Scientist: The target is a bacterial cobaltochelatase: MPFTIISPTPGPTTKELILELILTHPEGITVKSLSDRLNRPVSMINYCLKDLKNSNFIQAKLNPDHKQLIYYPVSSFTGIQYHSSIPLGK

The starting antibody Fv, with its heavy chain (HC) and light chain (LC) each numbered sequentially, is: VH: EVQLVQSGAEVKKPGASVKVSCKASGYTYTMLIMHWVRQAPGQGLEWIGGIVRSSQVTFYRRKFQGRVTMTADTSTSTVYMELSSLRSEDTAVYYCARFDLSRSSLDYWGQGTLVTVSS VL: DVQVTQSPSSLSASVGDRVTITCRSSESVLGGNGKNYLSWYLHKPGKAPQLLIYEASNRASGVPDRFSGSGSGTDFTLTISSLQPEDFATYYCQQRQPGILTFGQGTKVEIK

The predicted pose of the binder on its target:
């Protein structure tokens, strides 16, 4: 595990990148999509998602086919506003 | 080293608006969350709201909803807080502070900006 | 709504004294990962607030070991083991919900 997440290097952590992606996808996002977009192993994505969920930043719901979890912001982030240069979710 | 440098003191009349800037230097995250906190004379620290700089996602304390607007200019590493319809009770020192997700705390603070609202 | 209450509101102490400040949250700040999302800050007039303790018991970088935090769930304590002249200040605890920060009302530590 773990020593890659202790890096002192400047720049956003994987956990921060995941949270930003979830905040900009109120329709939900999957582990596969996060892994693909961030080019990070699924194991690292899942580790970060567990921490974000247990610290109450995100929530997960099982999709109708019961084969994958979909991740969403928690409701205390309601009122999310988008800059005009950022596509709005449809 | 992270530094947060705020714009200078402001004197405003009731009903006016004020826009305070907070420029980050040194290391910054693309999704750095910046919070704003104020302290009125004789009062404690009061959270106003925050912004995710890169995505412009904002979240405001309900008391300030409708009067506060936070924006970010990532090209200059600057966040702004604008408070409208000023009243005398808005007289305070306004601080920006960086939220560190890994520690869930405000680890770097600006020097503060005194906003005085007086007739 | 989570309320955060500090005790005492103020206290007088001498250099070298042991000082204890308590913080109570109306709801548990313990996360599912076992971490308590409770921080302590020091604030002097004319200065920016300074992070002292995060996650209830971890000292921030550069904070002297005379500062310690303890507690879990709803009840927390900041202890200054031997008060120094630079420690006369107002201390705030702060709990975090995502997208919402709540400060206690503050505890002013005054000389004598």
């Amino acid at each position: 595990m773990p020593f890659t997440i202790i890096s002192p290097t400047p720049g956003p952590t994987t956990k921060e990148l995941i949270l930003e992606l979830i905040l900009t996808h109120p329709e939900g996002i999957t582990v596969k999509s996060l892994s693909d977009r961030l080019n990070r192993p699924v194991s690292m994505i899942n580790y970060c998602l567990k921490d974000l969920k247990n610290s109450n930043f995100i929530q997960a719901k099982l999709n109708p086919d019961h084969k994958q979890l979909i991740y969403y912001p928690v409701s205390s982030f309601t009122g999310i506003q988008y800059h005009s240069s950022i596509p709005l979710g449809k | 080293e992270v530094q947060l440098v705020q714009s200078g003191a402001e004197v405003k009349k009731p009903g006016a608006s004020v826009k305070v800037s907070c420029k980050a230097s040194g290391y910054t995250y693309t999704m750095l969350i910046m919070h704003w906190v104020r302290q009125a004379p004789g009062q404690g620290l009061e959270w106003i709201g925050g912004i995710v700089r890169s995505s412009q996602v904002t979240f405001y304390r309900r008391k300030f909803q409708g009067r506060v607007t936070m924006t970010a200019d990532t090209s200059t590493s600057t966040v702004y807080m604008e408070l409208s319809s000023l009243r005398s009770e808005d007289t305070a020192v306004y601080y920006c502070a960086r939220f560190d997700l890994s520690r869930s705390s405000l680890d770097y603070w600006g020097q503060g900006t005194l906003v005085t609202v007086s007739s | 709504d989570v309320q955060v209450t500090q005790s005492p509101s103020s206290l007088s102490a001498s250099v070298g004294d042991r000082v204890t400040i308590t913080c109570r949250s109306s709801e548990s700040v313990l996360g599912g990962n076992g971490k308590n999302y409770l921080s302590w800050y020091l604030h002097k007039p004319g200065k920016a607030p300074q992070l002292l303790i995060y996650e209830a018991s971890n000292r921030a970088s550069g904070v002297p070991d005379r500062f310690s935090g303890s507690g879990s769930g709803t009840d927390f304590t900041l202890t200054i083991s031997s008060l120094q002249p630079e420690d006369f200040a107002t201390y705030y605890c702060q709990q975090r919900q995502p997208g919402i920060l709540t400060f206690g009302q503050g505890t002013k530590v005054e000389i004598k």

Colleague: Every structure and outcome here is a computed prediction about the interface, and none is a laboratory measurement.

Scientist: What does HC Ile33→Phe do in CDR-H1?

Colleague: Predicted affinity increases. The isoleucine has no consistent contact with the target, whereas the phenylalanine rests against Glu16 and Leu19 on a target helix. The larger ring probably spans a gap that isoleucine cannot. This variant becomes the template, the design on which further mutations are made and against which they are compared.

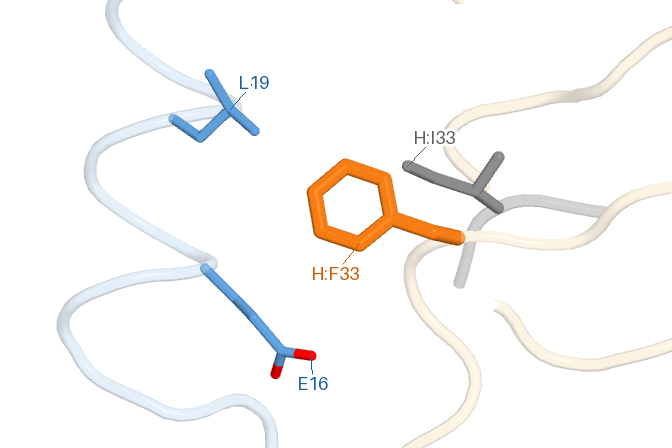
HC Ile33→Phe, with the old side chain in gray, the new one in orange, and target Glu16 and Leu19 in blue. Dashes in these pictures mark polar contacts in a single prediction; the text counts only contacts that most of the models share.

Scientist: What about reverting with HC Phe33→Ile and adding LC Asn33→Asp in CDR-L1?

Colleague: That pair is predicted to weaken binding. The ring's contacts with target Glu16 and Leu19 disappear, and the binder shifts position. LC Asp33 lies against target Asn54, as the asparagine does, but brings a negative charge close to target Asp51. Repulsion may add to the cost of losing the ring, though this variant cannot separate the two.

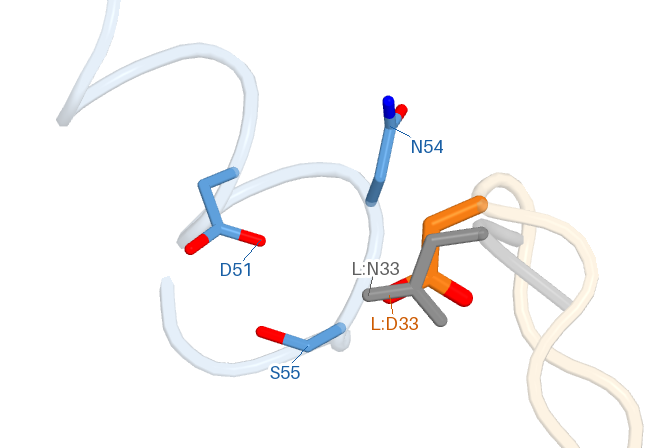
LC Asn33→Asp with target Asp51, Asn54 and Ser55.

Scientist: And LC Gly99→Leu together with LC Ile100→Ser, in CDR-L3?

Colleague: This variant is predicted to bind more tightly. LC Gly99 only grazes target Phe77, while leucine settles against both Phe57 and Phe77 in the target's loops. Neither residue at LC position 100 makes a lasting contact. Covering aromatic rings with a nonpolar side chain is a plausible explanation, but the mutations come together, so neither can take sole credit. Both enter the template.

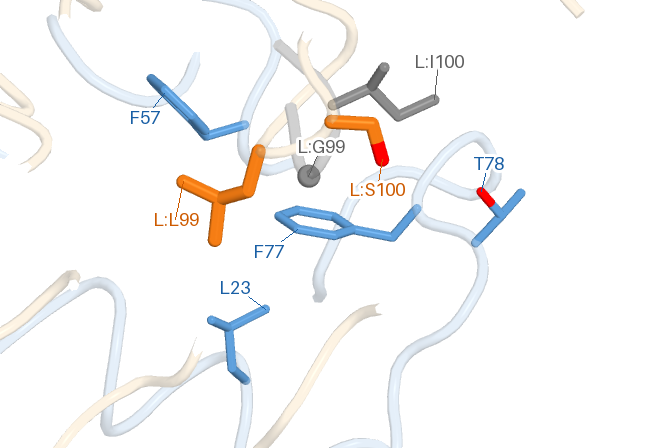
LC Gly99→Leu and LC Ile100→Ser with target Leu23, Phe57, Phe77 and Thr78.

Scientist: How do HC Tyr29→Phe and HC Gln56→Gly fare together?

Colleague: Predicted affinity is about the same. Either ring at HC position 29, in CDR-H1, just brushes target Gly11. In CDR-H2, the glutamine has no stable contact in this model, and glycine only skims target Gln81, His83 and Ile86. Little seems to be gained or lost, and the template stays as it is.

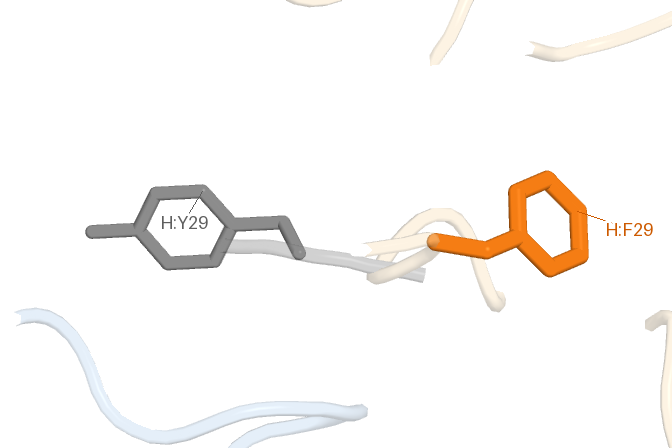
HC Tyr29→Phe, with the old binder overlaid on the new pose and no target residue near enough to draw.

Scientist: What happens with LC Gly32→Ser in CDR-L1?

Colleague: It scores about level with the template and is not kept. The glycine's backbone already hydrogen bonds to the backbone of target Asn54. Serine preserves that bond and adds others to the same residue's backbone and side chain, while HC Phe59 gains contact with target Ile80. The new bonds may merely replace ones these groups would make with water.

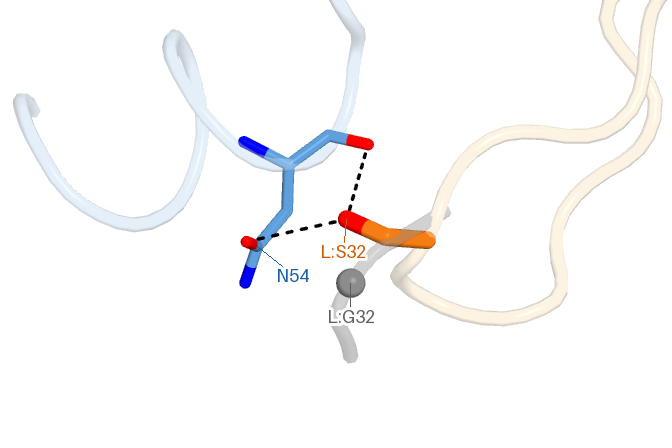
LC Gly32→Ser beside target Asn54.

Scientist: And LC Arg96→Tyr in CDR-L3?

Colleague: Predicted affinity decreases sharply. Arginine hydrogen bonds to the backbone of target Ser55 and lies against target Phe57, whereas tyrosine keeps only the Phe57 contact. The binder also moves. HC Tyr29 meets target Pro12, and HC Val57 and Phe59 meet target Phe77, but HC Leu32, Phe33 and Val52 lose target Pro12, Glu16 and Glu20, respectively. The arginine's particular fit probably helps orient the whole antibody.

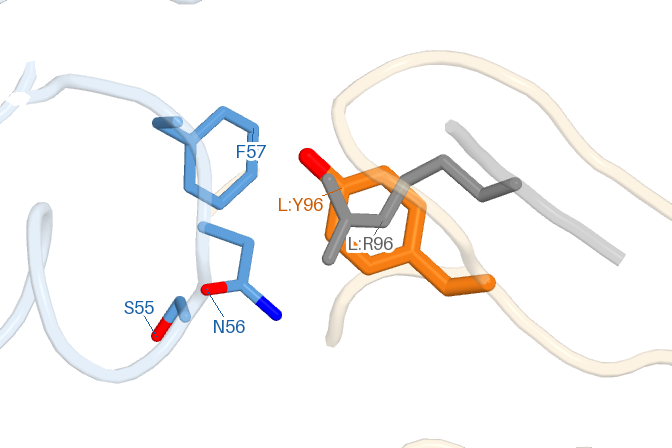
LC Arg96→Tyr with target Ser55, Asn56 and Phe57.

Scientist: What does HC Leu32→Lys do in CDR-H1?

Colleague: That variant is expected to be a much weaker binder. Leucine nestles against target Pro12, Glu16 and Glu20, while lysine hardly reaches Glu16. A positive charge might seem suited to those glutamates, but no salt bridge appears. Glutamate also has a nonpolar stretch below its charged tip, and that surface, along with the proline, may be what leucine uses.

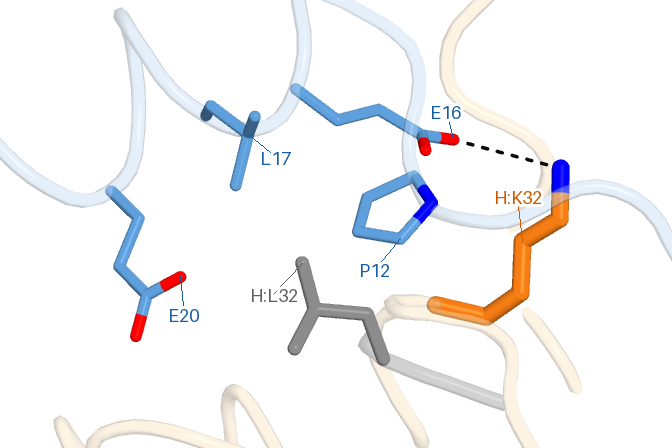
HC Leu32→Lys among target Pro12, Glu16, Leu17 and Glu20.

Scientist: How about HC Phe33→Leu, next door?

Colleague: It is predicted to bind more weakly. Leucine does not maintain the ring's contacts with target Glu16 and Leu19, and HC Leu32 loses target Pro12, although HC Phe59 picks up target Ile80. Since isoleucine also falls short here, being hydrophobic is apparently not enough without the ring's reach.

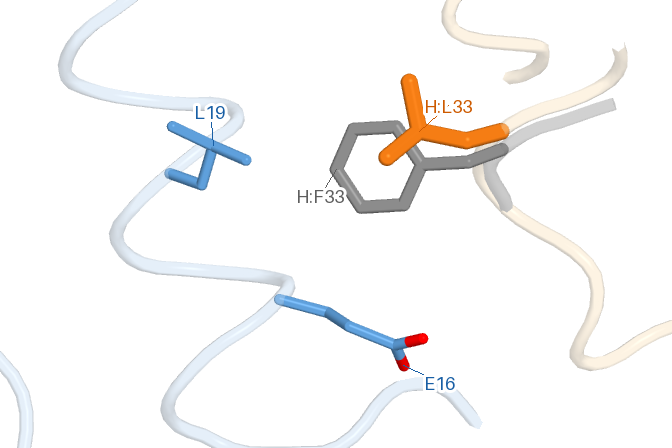
HC Phe33→Leu with target Glu16 and Leu19.

Scientist: What if HC Thr30→Ala in CDR-H1 is combined with HC Phe59→Leu in CDR-H2?

Colleague: The combination scores below the template. Alanine gives up the threonine's faint contacts with target Pro10 and Gly11. HC Phe59 only grazes target Thr78, whereas leucine sits against target Phe77, Gly79 and Ile80, and HC Tyr27 gains target Pro10. These fuller contacts do not explain the decline, and either mutation could be responsible.

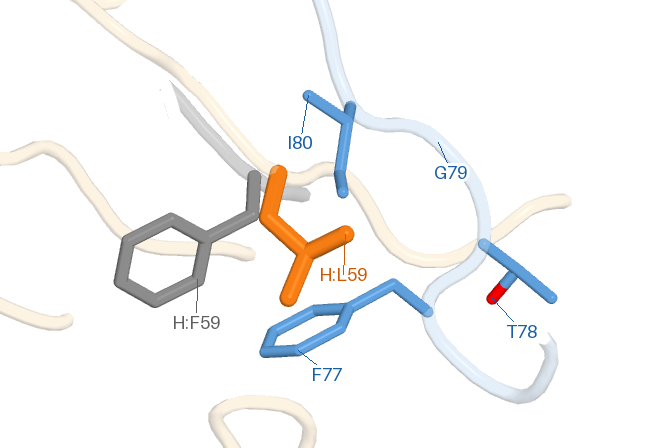
HC Phe59→Leu alongside target Phe77, Thr78, Gly79 and Ile80.

Scientist: And HC Leu32→Thr?

Colleague: Predicted affinity decreases. Threonine touches target Glu16 and hydrogen bonds to it, but lacks the leucine's contacts with target Pro12 and Glu20. A polar bond from a shorter side chain apparently does not make up for the broader nonpolar fit.

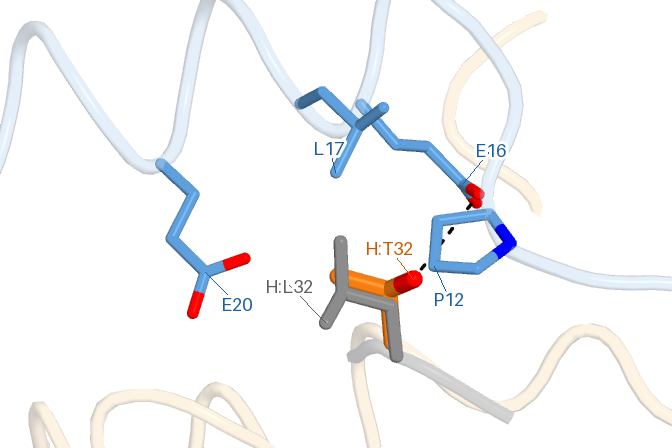
HC Leu32→Thr with target Pro12, Glu16, Leu17 and Glu20.

Scientist: What comes of LC Arg96→Lys with LC Ser100→Leu?

Colleague: Together they are predicted to weaken binding. Like arginine, lysine bonds to the backbone of target Ser55 and rests on target Phe57. The new leucine brushes target Ile80, where serine has no regular contact, and HC Phe59 also meets Ile80. Nothing in these contacts accounts for the loss, and it cannot be assigned to one mutation.

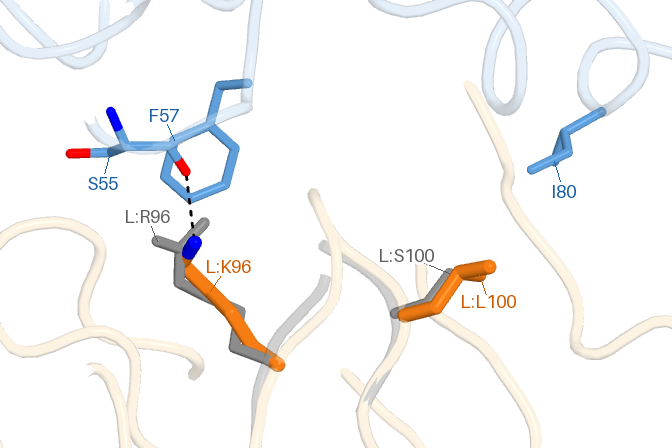
LC Arg96→Lys and LC Ser100→Leu with target Ser55, Phe57 and Ile80, the old binder overlaid on the new pose.

Scientist: What about HC Ser104→Arg in CDR-H3?

Colleague: It scores far below the template. Serine scarcely touches target Phe57. Arginine lies against that ring, hydrogen bonds to target Ser55 and forms a salt bridge with target Asp51, but also approaches the positive charge of target Lys15. Meanwhile, LC Asn33 trades its contact with target Asn54 for a hydrogen bond to Asp51, and LC Tyr37 no longer rests on Ser55. Repulsion and disturbed LC contacts may outweigh the new bonds.

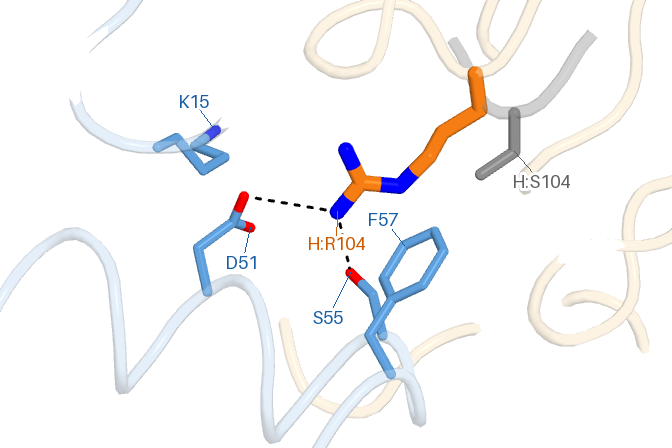
HC Ser104→Arg among target Lys15, Asp51, Ser55 and Phe57.

Scientist: And HC Ser102→Trp, in the same loop?

Colleague: This variant is expected to be a weaker binder. Serine hydrogen bonds to target Lys15, while tryptophan leans on target Thr13 and Lys15 without that bond. A small polar partner may suit the lysine's charged end better than a bulky ring does.

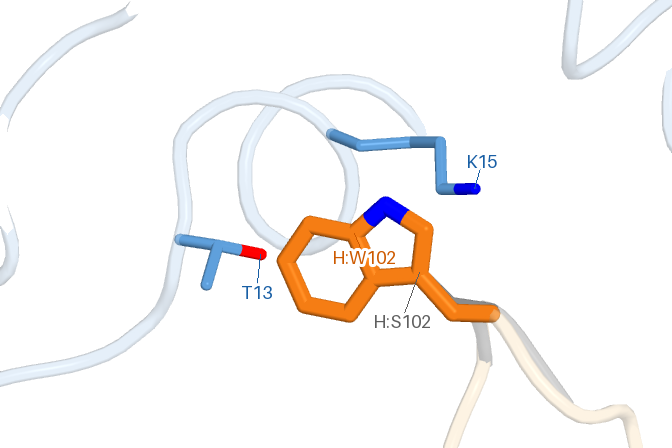
HC Ser102→Trp with target Thr13 and Lys15.

Scientist: What does HC Ser54→Asn do in CDR-H2?

Colleague: It is predicted to strengthen binding. Serine hydrogen bonds to target Glu20, whereas asparagine makes only a glancing contact with it, so the contacts offer no explanation for the gain. HC Asn54 joins the template.

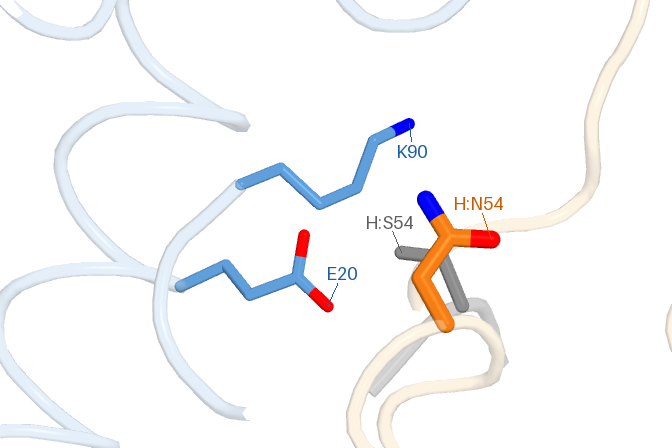
HC Ser54→Asn with target Glu20 and Lys90.

Scientist: How does HC Leu32→Ile compare?

Colleague: It is predicted to bind more weakly. Isoleucine retains target Pro12 and Glu16 but misses Glu20. It matches leucine in size and branches closer to the backbone, which suggests that shape matters here as well as nonpolar character. Lysine and threonine miss target Glu20 too.

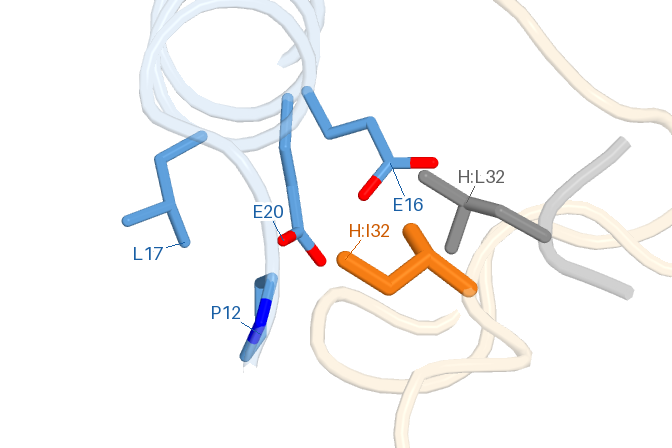
HC Leu32→Ile beside target Pro12, Glu16, Leu17 and Glu20.

Scientist: And HC Phe33→Ser?

Colleague: Predicted affinity decreases greatly. Serine holds neither target Glu16 nor Leu19. HC Leu32 swaps target Pro12 for Leu19, and HC Asn54 gains packing and a hydrogen bond at target Glu20 as HC Ser55 loses its packing there. The neighbors apparently cannot replace the ring, and serine offers neither its size nor its nonpolar surface.

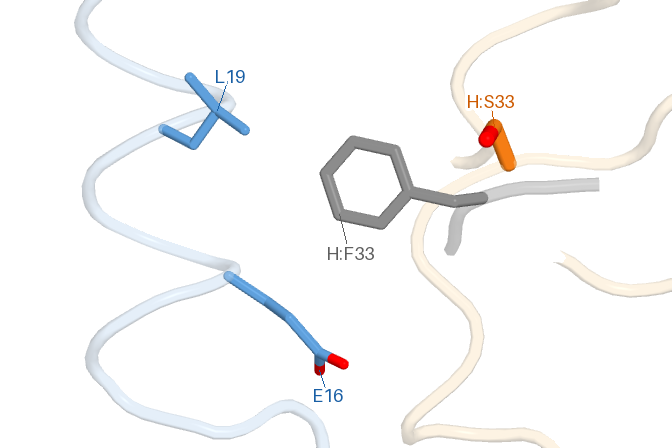
HC Phe33→Ser with target Glu16 and Leu19.

Scientist: What about HC Gln56→Gly by itself?

Colleague: Predicted affinity is essentially unchanged, so glutamine stays. In the current template it lies against target His83 and makes a backbone hydrogen bond with it. Glycine only skims target Gln81 and His83, and LC Pro98 loses its packing against target Ser76. These contacts seem to contribute little, consistent with the earlier pair containing this mutation.

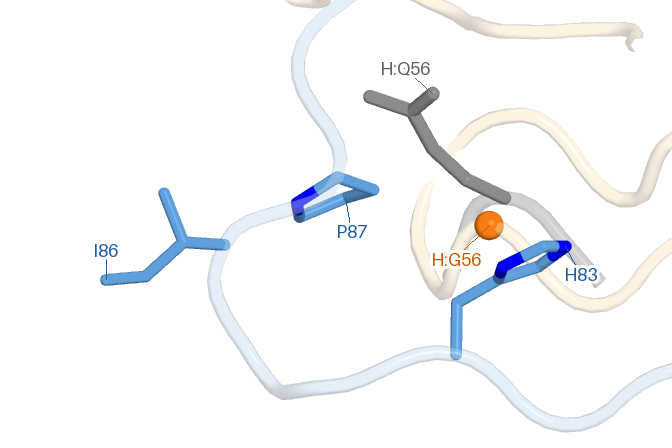
HC Gln56→Gly near target His83, Ile86 and Pro87.

Scientist: And LC Gly32→Thr?

Colleague: It scores about the same as the template and is not carried forward. Like serine, threonine keeps the backbone pairing with target Asn54 and adds hydrogen bonds to that residue. LC Tyr37 loses its hydrogen bond to target Ser55, and LC Pro98 its packing against target Ser76. Again, extra bonds at this spot bring no apparent net benefit.

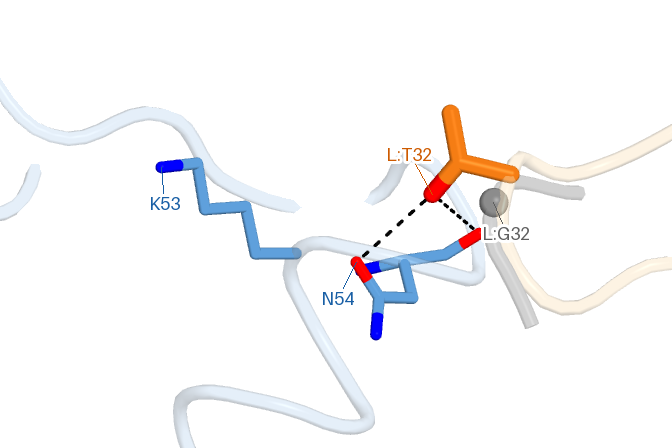
LC Gly32→Thr beside target Lys53 and Asn54.

Scientist: Which design ranks highest overall?

Colleague: The template carrying HC Ile33→Phe, HC Ser54→Asn, LC Gly99→Leu and LC Ile100→Ser. It is predicted to bind far more tightly than the starting antibody, and its interface is modelled with confidence. Its sequence is: VH: EVQLVQSGAEVKKPGASVKVSCKASGYTYTMLFMHWVRQAPGQGLEWIGGIVRNSQVTFYRRKFQGRVTMTADTSTSTVYMELSSLRSEDTAVYYCARFDLSRSSLDYWGQGTLVTVSS VL: DVQVTQSPSSLSASVGDRVTITCRSSESVLGGNGKNYLSWYLHKPGKAPQLLIYEASNRASGVPDRFSGSGSGTDFTLTISSLQPEDFATYYCQQRQPLSLTFGQGTKVEIK

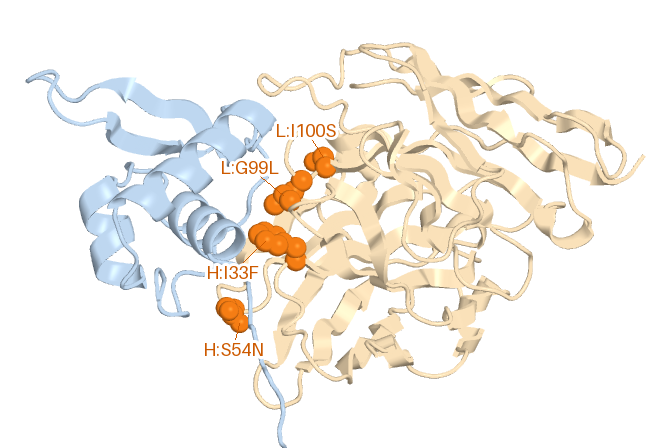
The whole final complex, with the target in pale blue, the binder in pale orange, and side chains that differ from the start as orange spheres.

Scientist: So what does this target want from a binder?

Colleague: The predictions favor well-fitted nonpolar side chains on two patches. Around target Pro12, Glu16, Leu19 and Glu20, they prefer leucine at HC 32 and phenylalanine at HC 33, with HC Leu101 alongside. Target Phe57 and Phe77 form the other patch, covered by HC Phe99, LC Pro98 and LC Leu99, although that leucine's benefit is seen only together with LC Ser100. Among polar residues, they favor arginine at LC 96, reaching the backbone of target Ser55, small serines at HC 102 and 104, and, for unclear reasons, asparagine at HC 54. LC 32 and HC 56 tolerate the mutations tried.

The predictions argue against shrinking HC Phe33, changing the shape or polarity of HC Leu32, replacing LC Arg96 with tyrosine, or putting bulky or positive side chains beside target Lys15. Extra hydrogen bonds or a salt bridge do not by themselves promise higher predicted affinity, especially when they cost existing packing.